The starting design is an antibody Fv modelled against a DNA polymerase III gamma subunit domain-containing protein from Candidatus Nealsonbacteria bacterium CG23_combo_of_CG06-09_8_20_14_all_36_125. Its heavy CDR-H3 and all three light CDRs rest on a patch of helices and adjoining loops. The structures and binding outcomes described here all come from computation, and none is measured.

Target sequence: MELVSKFCDFLCQKKASEAINFLNEITEKGSDLQEFAKILINYLRQALILRLSGLSAKEAENPLITGLTKEEFQKLEKQAFAFTEGELRNILNLFLEAENKMKYSPIPQLPLELAIIESCGIT

Starting design: VH: EVKLVESGGGLVKPGGSLKLSCAASGFTFSDYWMSWVRQSPEKRLEWVAEVIDDGSEKYYPDTVTGRFTISRDNAKNILYLEMSSLRSEDTAMYYCTRDKTKSRRVTVFDYWGQGTLVTVSA VL: DILLTQSPASLSASVGETVTITCRASENISGFLAWYQQKQGKSPQLLVYNDYFLFEGVPSRFSGSGSDTQFSLKINTLQPEDFGTYYCQHAYNRPVTFGGGTKLEIK

This is the structural model for those sequences.
């Protein structure tokens, strides 16, 4: 959760180089990139659900977003509102495609790196 | 390059009317919510109007409700502000702004025009 | 309506110094604060949004922080082009409001 949240800060700010370096750092420390990608996809899905909600978070809990502390929810909210709904959909699709391609890539992190570049180039 | 160019400002007597225009280029205008923000001679900033991307919903603070009307022409890429029943406190530089977020909950102005001056004086 | 109080109203500093300006909200906002820079004779420009995200093209010497009711904009290693007036803006729900501004003057 914390690794994925920090990674998303780089995406929000279109810091592609920093996001790629972050991936390389966690890979060098032995982190499972497949697991990271799955957690990231769920995090982005929750951000998209939050963007689609018409209700204030303080007035109602969203039943599709659970298991977050108050601080984690507030950070997810800031990240979700760094993008439009359309941008989030595109970014989510890019990382879904990347996760699927990782099992066939001769360089396991490469599909994620390409998704980062595409995500940071979305206007 | 995102570009917003305001026009239509000028000198108007109290009770008068004025219509401002903002020409937009460098982005897909119809994808964004647009706003007007004004700056008084005392340098105070105040949001005064917003319209969503298709023009169907409009928002105003109480200070201008009933007197100002925001509208947009997505075919021409122009944002408008019709101002009526003008008062001396409406004297300000009026900026055309783009809403970054496209959200009812969060409003951030990422690009601003150069402004057009409206002076309301007897 | 949420009242934003900026302090200080005016600040003098030398090139190379680090300065911090603050913005206090009259009630807890969900942490959607933006900062704008206005250089003399120019329109405001977005620097920081959602408390701490730098807008594209903004130098990394700028940073935002804060939560609840207390927010800060920090400028490290002040440059000549940084003088002007800085405004905070709460972005959560309407009507959005701006602080009164902090004028930063270079000694």
């Amino acid at each position: 959760m914390e690794l994925v949240s920090k990674f998303c800060d780089f995406l929000c700010q279109k810091k592609a180089s920093e996001a790629i370096n972050f991936l390389n750092e966690i890979t060098e420390k032995g982190s499972d990139l497949q697991e990271f990608a799955k957690i990231l996809i769920n995090y982005l899905r929750q951000a998209l659900i939050l963007r689609l909600s018409g209700l204030s978070a303080k007035e109602a809990e969203n039943p599709l977003i659970t298991g977050l502390t108050k601080e984690e929810f507030q950070k997810l909210e800031k990240q979700a509102f760094a993008f439009t709904e359309g941008e989030l959909r595109n970014i989510l699709n890019l990382f879904l495609e990347a996760e699927n391609k990782m099992k066939y890539s001769p360089i396991p992190q490469l599909p994620l790196e390409l998704a980062i570049i595409e995500s940071c180039g979305i206007t | 390059e995102v570009k917003l160019v305001e026009s239509g400002g000028g000198l108007v007597k109290p009770g008068g009317s004025l219509k401002l225009s903002c020409a937009a280029s460098g982005f897909t205008f119809s994808d964004y919510w647009m706003s007007w923000v004004r700056q008084s001679p005392e340098k105070r900033l105040e949001w005064v109007a917003e319209v969503i991307d298709d023009g169907s919903e409009k928002y105003y603070p109480d200070t201008v409700t009933g007197r100002f009307t925001i509208s947009r022409d997505n075919a021409k890429n122009i944002l408008y502000l019709e101002m009526s029943s003008l008062r001396s406190e409406d004297t300000a530089m009026y900026y055309c702004t783009r809403d970054k977020t496209k959200s009812r909950r969060v409003t951030v102005f990422d690009y601003w025009g150069q402004g057009t001056l409206v002076t309301v004086s007897a | 309506d949420i009242l934003l109080t900026q302090s200080p109203a005016s600040l003098s500093a030398s090139v190379g110094e680090t300065v911090t300006i603050t913005c206090r909200a009259s009630e807890n906002i969900s942490g959607f604060l933006a900062w704008y820079q206005q250089k003399q004779g120019k329109s405001p420009q977005l620097l920081v949004y959602n408390d701490y995200f730098l807008f594209e093209g903004v130098p990394s010497r700028f940073s935002g922080s804060g939560s609840d009711t207390q927010f800060s904009l920090k400028i490290n290693t002040l440059q000549p082009e940084d003088f002007g007036t800085y405004y905070c803006q709460h972005a959560y729900n309407r009507p959005v409001t701006f602080g009164g501004g902090t004028k930063l003057e270079i000694k």

Numbering runs sequentially along each chain, not by an antibody scheme. Heavy T101, S103 and V106 pack around target F81, while heavy K100 hydrogen-bonds to the backbone of target A82. The backbones of heavy T101 and K102 bond to target R51, and heavy R105 forms a salt bridge with target E77.

Light F32 lies against target E77, K78 and F81, and light D51 pairs with target K78. Light F53 spans target D9, C12, Q13, K78, Q79 and A82, flanked by hydrogen bonds from light Y49, Y52 and L54 to target C12, D9 and Q13, respectively. Light Y92 reaches target S56 and K58. This design is the initial baseline, and each variant is built on and compared with the baseline of the moment.

Heavy V106->G / light S30->I makes predicted binding far weaker. The variant has no reliable placement on the target, so only the old contacts offer clues. Glycine removes the side chain that packs on target F81 and may loosen CDR-H3. Isoleucine puts a hydrophobic branch where serine grazes the charged target residues E77 and K78. Either could be responsible.

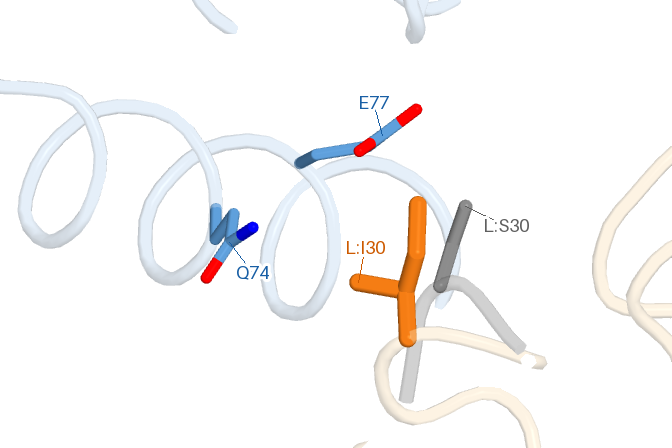
Light S30->I near target Q74 and E77, with the old side chain gray, the new one orange and target residues blue. In every panel, a dashed line is a polar contact in that particular model; the description keeps to bonds found in a majority of the models.

Heavy Y32->T / light F53->S underperforms badly in silico, and its position on the target is uncertain. Heavy Y32 only brushes target T123, whereas light F53 covers a broad surface from target C12 to A82. Replacing that ring with a small polar group is the likelier cause, though the changes are not separated.

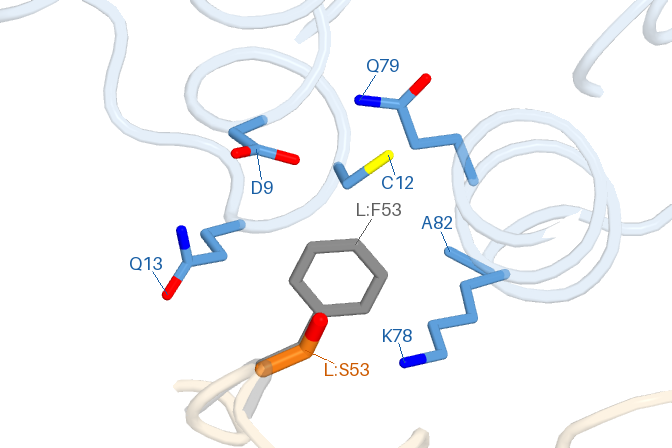
Light F53->S, with the variant laid onto the earlier design's pose, beside target D9, C12, Q13, K78, Q79 and A82.

Light D51->N / light Y92->D is predicted to diminish binding. Neutral asparagine gives up the salt bridge to target K78, and the short aspartate keeps neither the tyrosine's hydrogen bond to target S56 nor its packing on K58. Heavy T101 also comes off target F81. A new bond from light N50 to the target F81 backbone apparently does not make up for these losses.

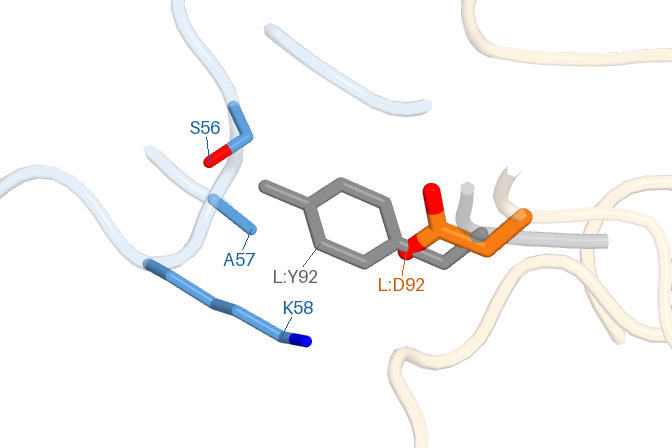
Light Y92->D beside target S56, A57 and K58.

Heavy R105->M / light S30->R outperforms the baseline in silico and replaces it. The salt bridge to target E77 switches chains: light R30 now makes it, and also hydrogen-bonds to the backbone of target S56. Heavy M105 packs on target L55, a natural partner for a flexible hydrophobic side chain, and light F32 joins it there. Light Y92 loses its bond to target S56, but light N50 gains one to the target F81 backbone and light E56 meets target K14. The benefit plausibly comes from keeping the charge pair while covering more surface.

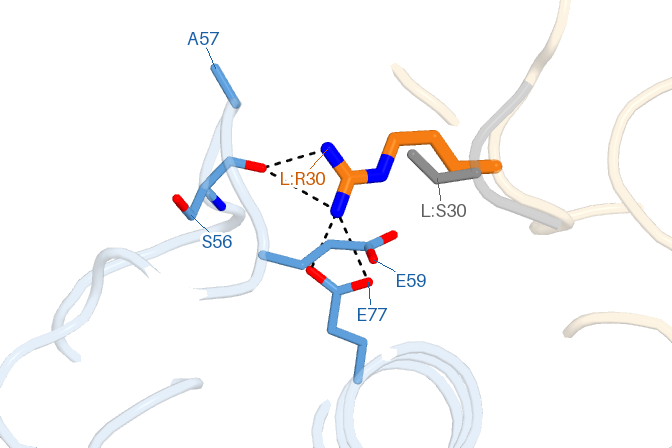
Light S30->R beside target S56, A57, E59 and E77.

With heavy T101->N / heavy S103->K / light R30->V, predicted binding is much weaker and no dependable pose emerges. Valine cannot make the arginine's bonds to target E77 and S56. Both heavy changes alter residues that pack on target F81, and the lysine adds positive charge to a loop already close to target R51. Their individual effects are unknown.

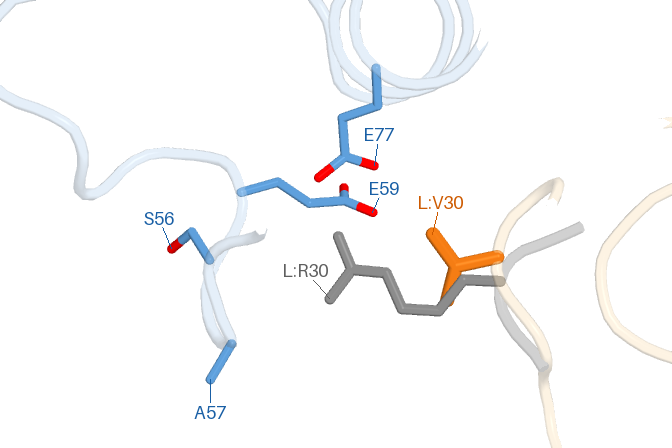
Light R30->V, with the variant laid onto the earlier design's pose, near target S56, A57, E59 and E77.

Heavy Y32->A / heavy T101->I / light V96->I is predicted to stabilize the complex, and all three changes carry forward. Heavy I101 keeps the backbone bond to target R51 and extends its packing from target F81 to A82, as suits a larger nonpolar side chain. Heavy A32 loses the faint touch on target T123, and light position 96 has no lasting target contact before or after. The extra packing is the visible gain, but indirect effects of the other changes may matter as much.

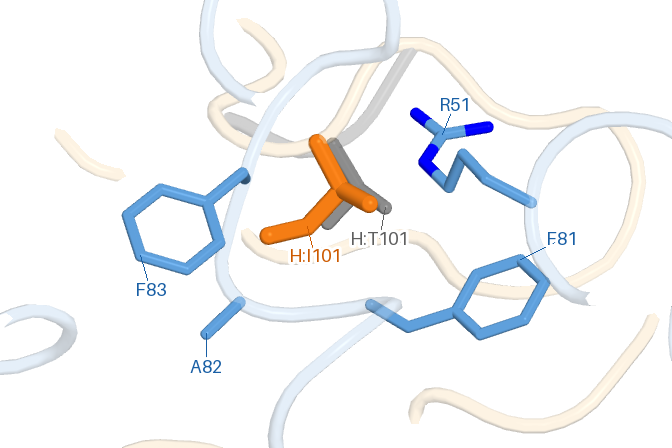
Heavy T101->I among target R51, F81, A82 and F83.

Light R30->W / light F53->Y / light L54->R is predicted to destabilize the complex severely. Tryptophan packs on target K70 and Q74 in place of the bonds to E77 and S56. Tyrosine gains a hydrogen bond to target D9 but leaves K78 and Q79. Light R54 loses the backbone bond to target Q13 and sits near target K15, where like charges should repel. Although light Y52 gains a bond to target K75, heavy K100 lets go of target A82, and light F32 and Y92 leave target L55.

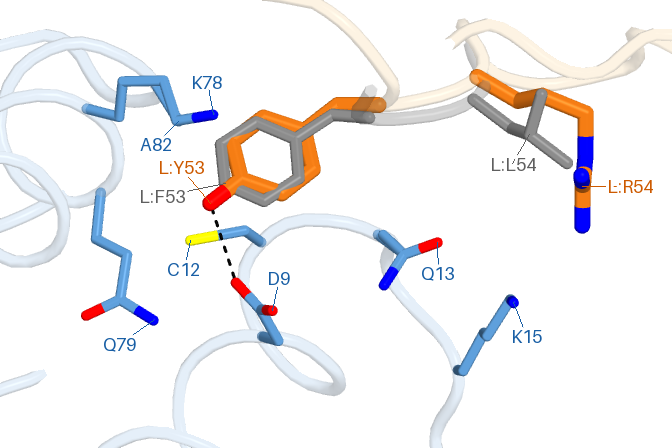
Light F53->Y and L54->R with target D9, C12, Q13, K15, K78, Q79 and A82.

For light R30->E / light F32->Y / light L54->F, predicted binding falls sharply, leaving no trustworthy pose. Glutamate would face target E77 with the same charge, turning attraction into repulsion. The tyrosine hydroxyl may fit poorly where light F32 packs among target L55, E77, K78 and F81. Light L54 bonds to target Q13 through its backbone, so its old contact says little about the effect of phenylalanine.

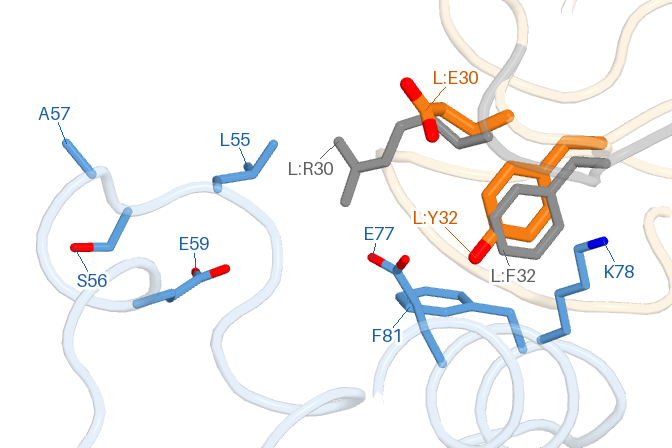
Light F32->Y and R30->E with target L55, S56, A57, E59, E77, K78 and F81.

Light F32->V / light Y52->R falls far short of the baseline in silico and cannot be placed with confidence. Valine is probably too small to span target L55, E77, K78 and F81 as the ring does. Arginine could in principle pair with target D9, but it removes the tyrosine's ring packing there and brings positive charge near target K75 and K78.

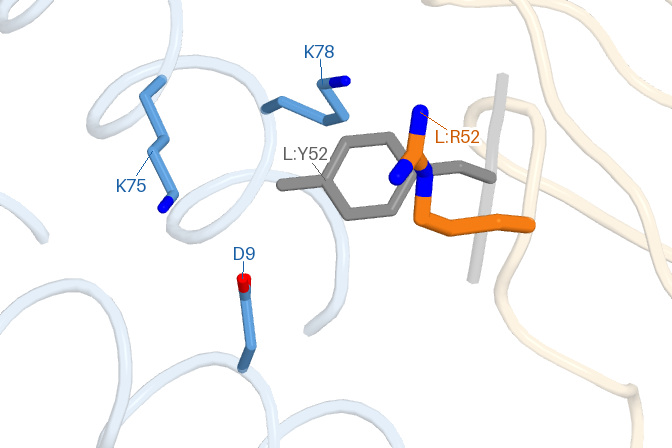
Light Y52->R near target D9, K75 and K78.

Heavy M105->R / light I96->V leaves predicted binding about level, so the baseline stays. The restored arginine trades packing on target L55 for a bond to its backbone, a salt bridge with target E77 and packing on F81. Light F32 and Y92 leave target L55, while light N50 and Y52 gain packing on target K78. Light V96 remains out of steady contact. Heavy position 105 seems to accept either residue, which suggests that light R30 matters more than the methionine introduced with it.

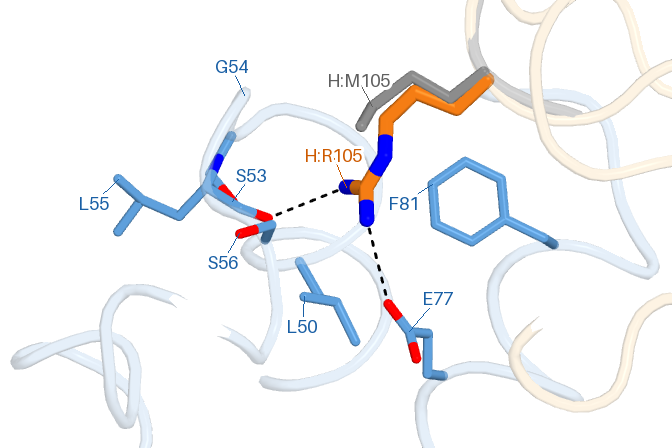
Heavy M105->R with target L50, S53, G54, L55, S56, E77 and F81.

Light G31->L / light L54->H is predicted to diminish binding greatly. Histidine keeps the backbone bond to target Q13, and leucine adds packing on target Q74 and K78 where glycine hardly reaches K78. These contacts do not explain the drop. One possibility is that CDR-L1 needs the backbone freedom or small size of glycine.

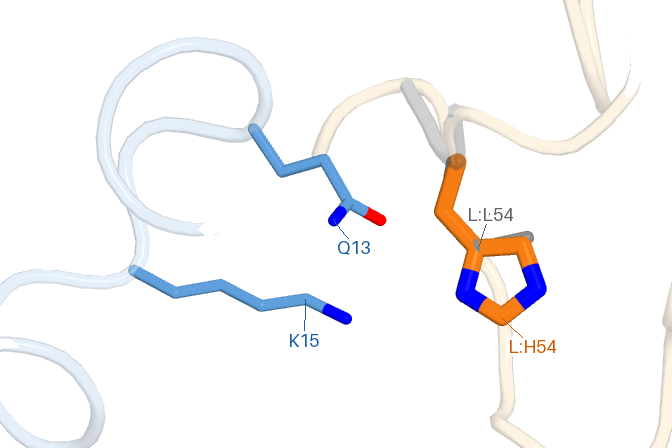
Light L54->H beside target Q13 and K15.

Heavy I101->N / heavy K102->G / light R30->S underperforms by a wide margin in silico. Asparagine adds hydrogen bonds to target R51 and the F81 backbone, but no longer packs on A82. Glycine loses the backbone bond to target R51 and the packing on T84, and serine gives up target E77 and S56. Heavy M105 shifts to target F81, light F32 also leaves target L55, and light Y52 loses its bond to target D9. The added polar contacts, including one from light Y92 to target S56, appear too little to compensate.

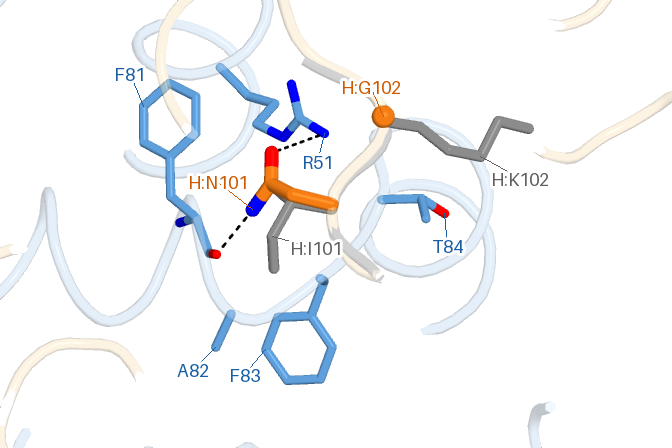
Heavy I101->N and K102->G with target R51, F81, A82, F83 and T84.

Heavy I101->T / light F53->L is predicted to boost binding and becomes the baseline. Threonine returns with its contacts to target R51 and F81, giving up A82. Leucine covers less than phenylalanine, packing on just target C12 and Q13, but light D51 now packs on target K78 and light Y52 on target K75 and K78. A smaller hydrophobic residue may let its neighbours settle closer to that helix. The result also shows that isoleucine is not required at heavy position 101.

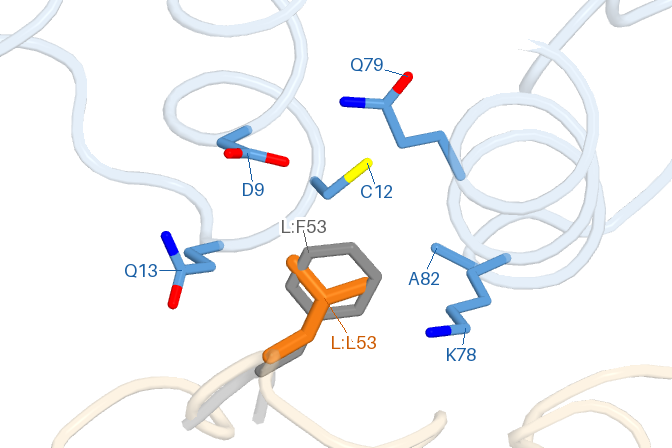
Light F53->L with target D9, C12, Q13, K78, Q79 and A82.

Heavy T101->Q / heavy S103->N / light G31->Y gives much weaker predicted binding, with no credible pose. Larger amide side chains replace the compact threonine and serine on target F81, and a bulky ring replaces the glycine next to target K78. Crowding at either site is plausible.

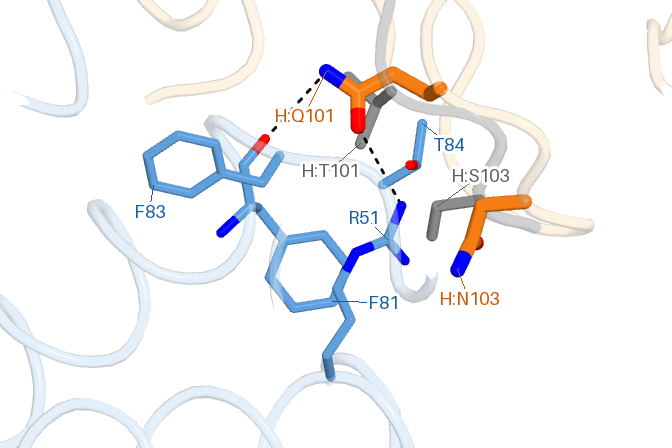
Heavy T101->Q and S103->N near target R51, F81, F83 and T84.

Light G31->V / light L53->P is predicted to destabilize the complex markedly. Valine packs on target Q74 and K78, but light F32 loses its own hold on K78. Proline gives up the packing on target C12, scarcely reaches Q13 and may distort CDR-L2. The disturbance extends to the heavy chain, where T101 leaves target F81 and K102 loses its bond to target R51.

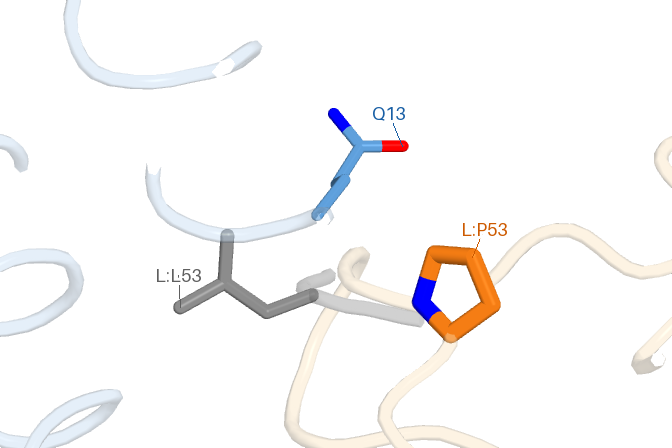
Light L53->P beside target Q13, with the old binder laid onto the new pose.

The best design overall is the baseline produced by heavy I101->T / light F53->L. It differs from the start by heavy Y32->A / heavy R105->M / light S30->R / light F53->L / light V96->I. It far outperforms the starting design in silico, and its interface is modelled with confidence.

Final design: VH: EVKLVESGGGLVKPGGSLKLSCAASGFTFSDAWMSWVRQSPEKRLEWVAEVIDDGSEKYYPDTVTGRFTISRDNAKNILYLEMSSLRSEDTAMYYCTRDKTKSRMVTVFDYWGQGTLVTVSA VL: DILLTQSPASLSASVGETVTITCRASENIRGFLAWYQQKQGKSPQLLVYNDYLLFEGVPSRFSGSGSDTQFSLKINTLQPEDFGTYYCQHAYNRPITFGGGTKLEIK

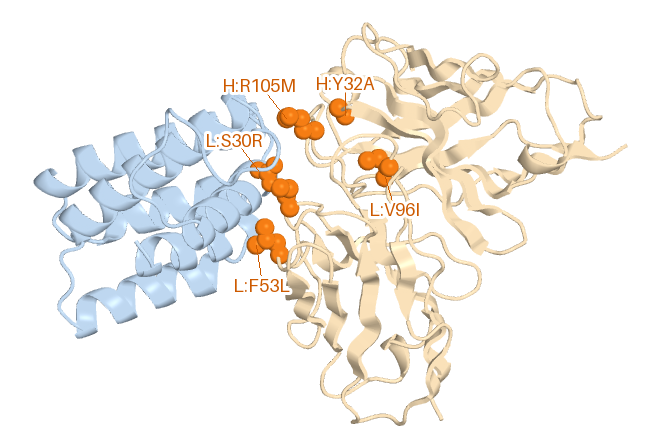
The whole final complex, with the target pale blue, the binder pale orange and side chains that differ from the start as orange spheres.

The predictions favor a binder that surrounds target F81 and K78 and holds the sites on either side, although every preference here is inferred from combined changes. Around target F81, they favor threonine or isoleucine at heavy 101, compact heavy S103 and V106, and the ring of light F32. Heavy K100 and K102 maintain the bonds to target A82 and R51. Target E77 is best served by arginine at light 30 and target K78 by aspartate at light 51, while heavy 105 can be methionine or arginine. Near target D9, C12 and Q13, the favored residues are light Y49, Y52 and L54, with a medium-sized hydrophobic side chain such as leucine at light 53.

The predictions argue against replacing light R30 or G31, putting serine or proline at light 53, or placing amide side chains at heavy 101. They also disfavor like charges near target E77, K78 or K15. An added contact is no guarantee of stronger predicted binding, especially when it comes at the expense of these existing ones.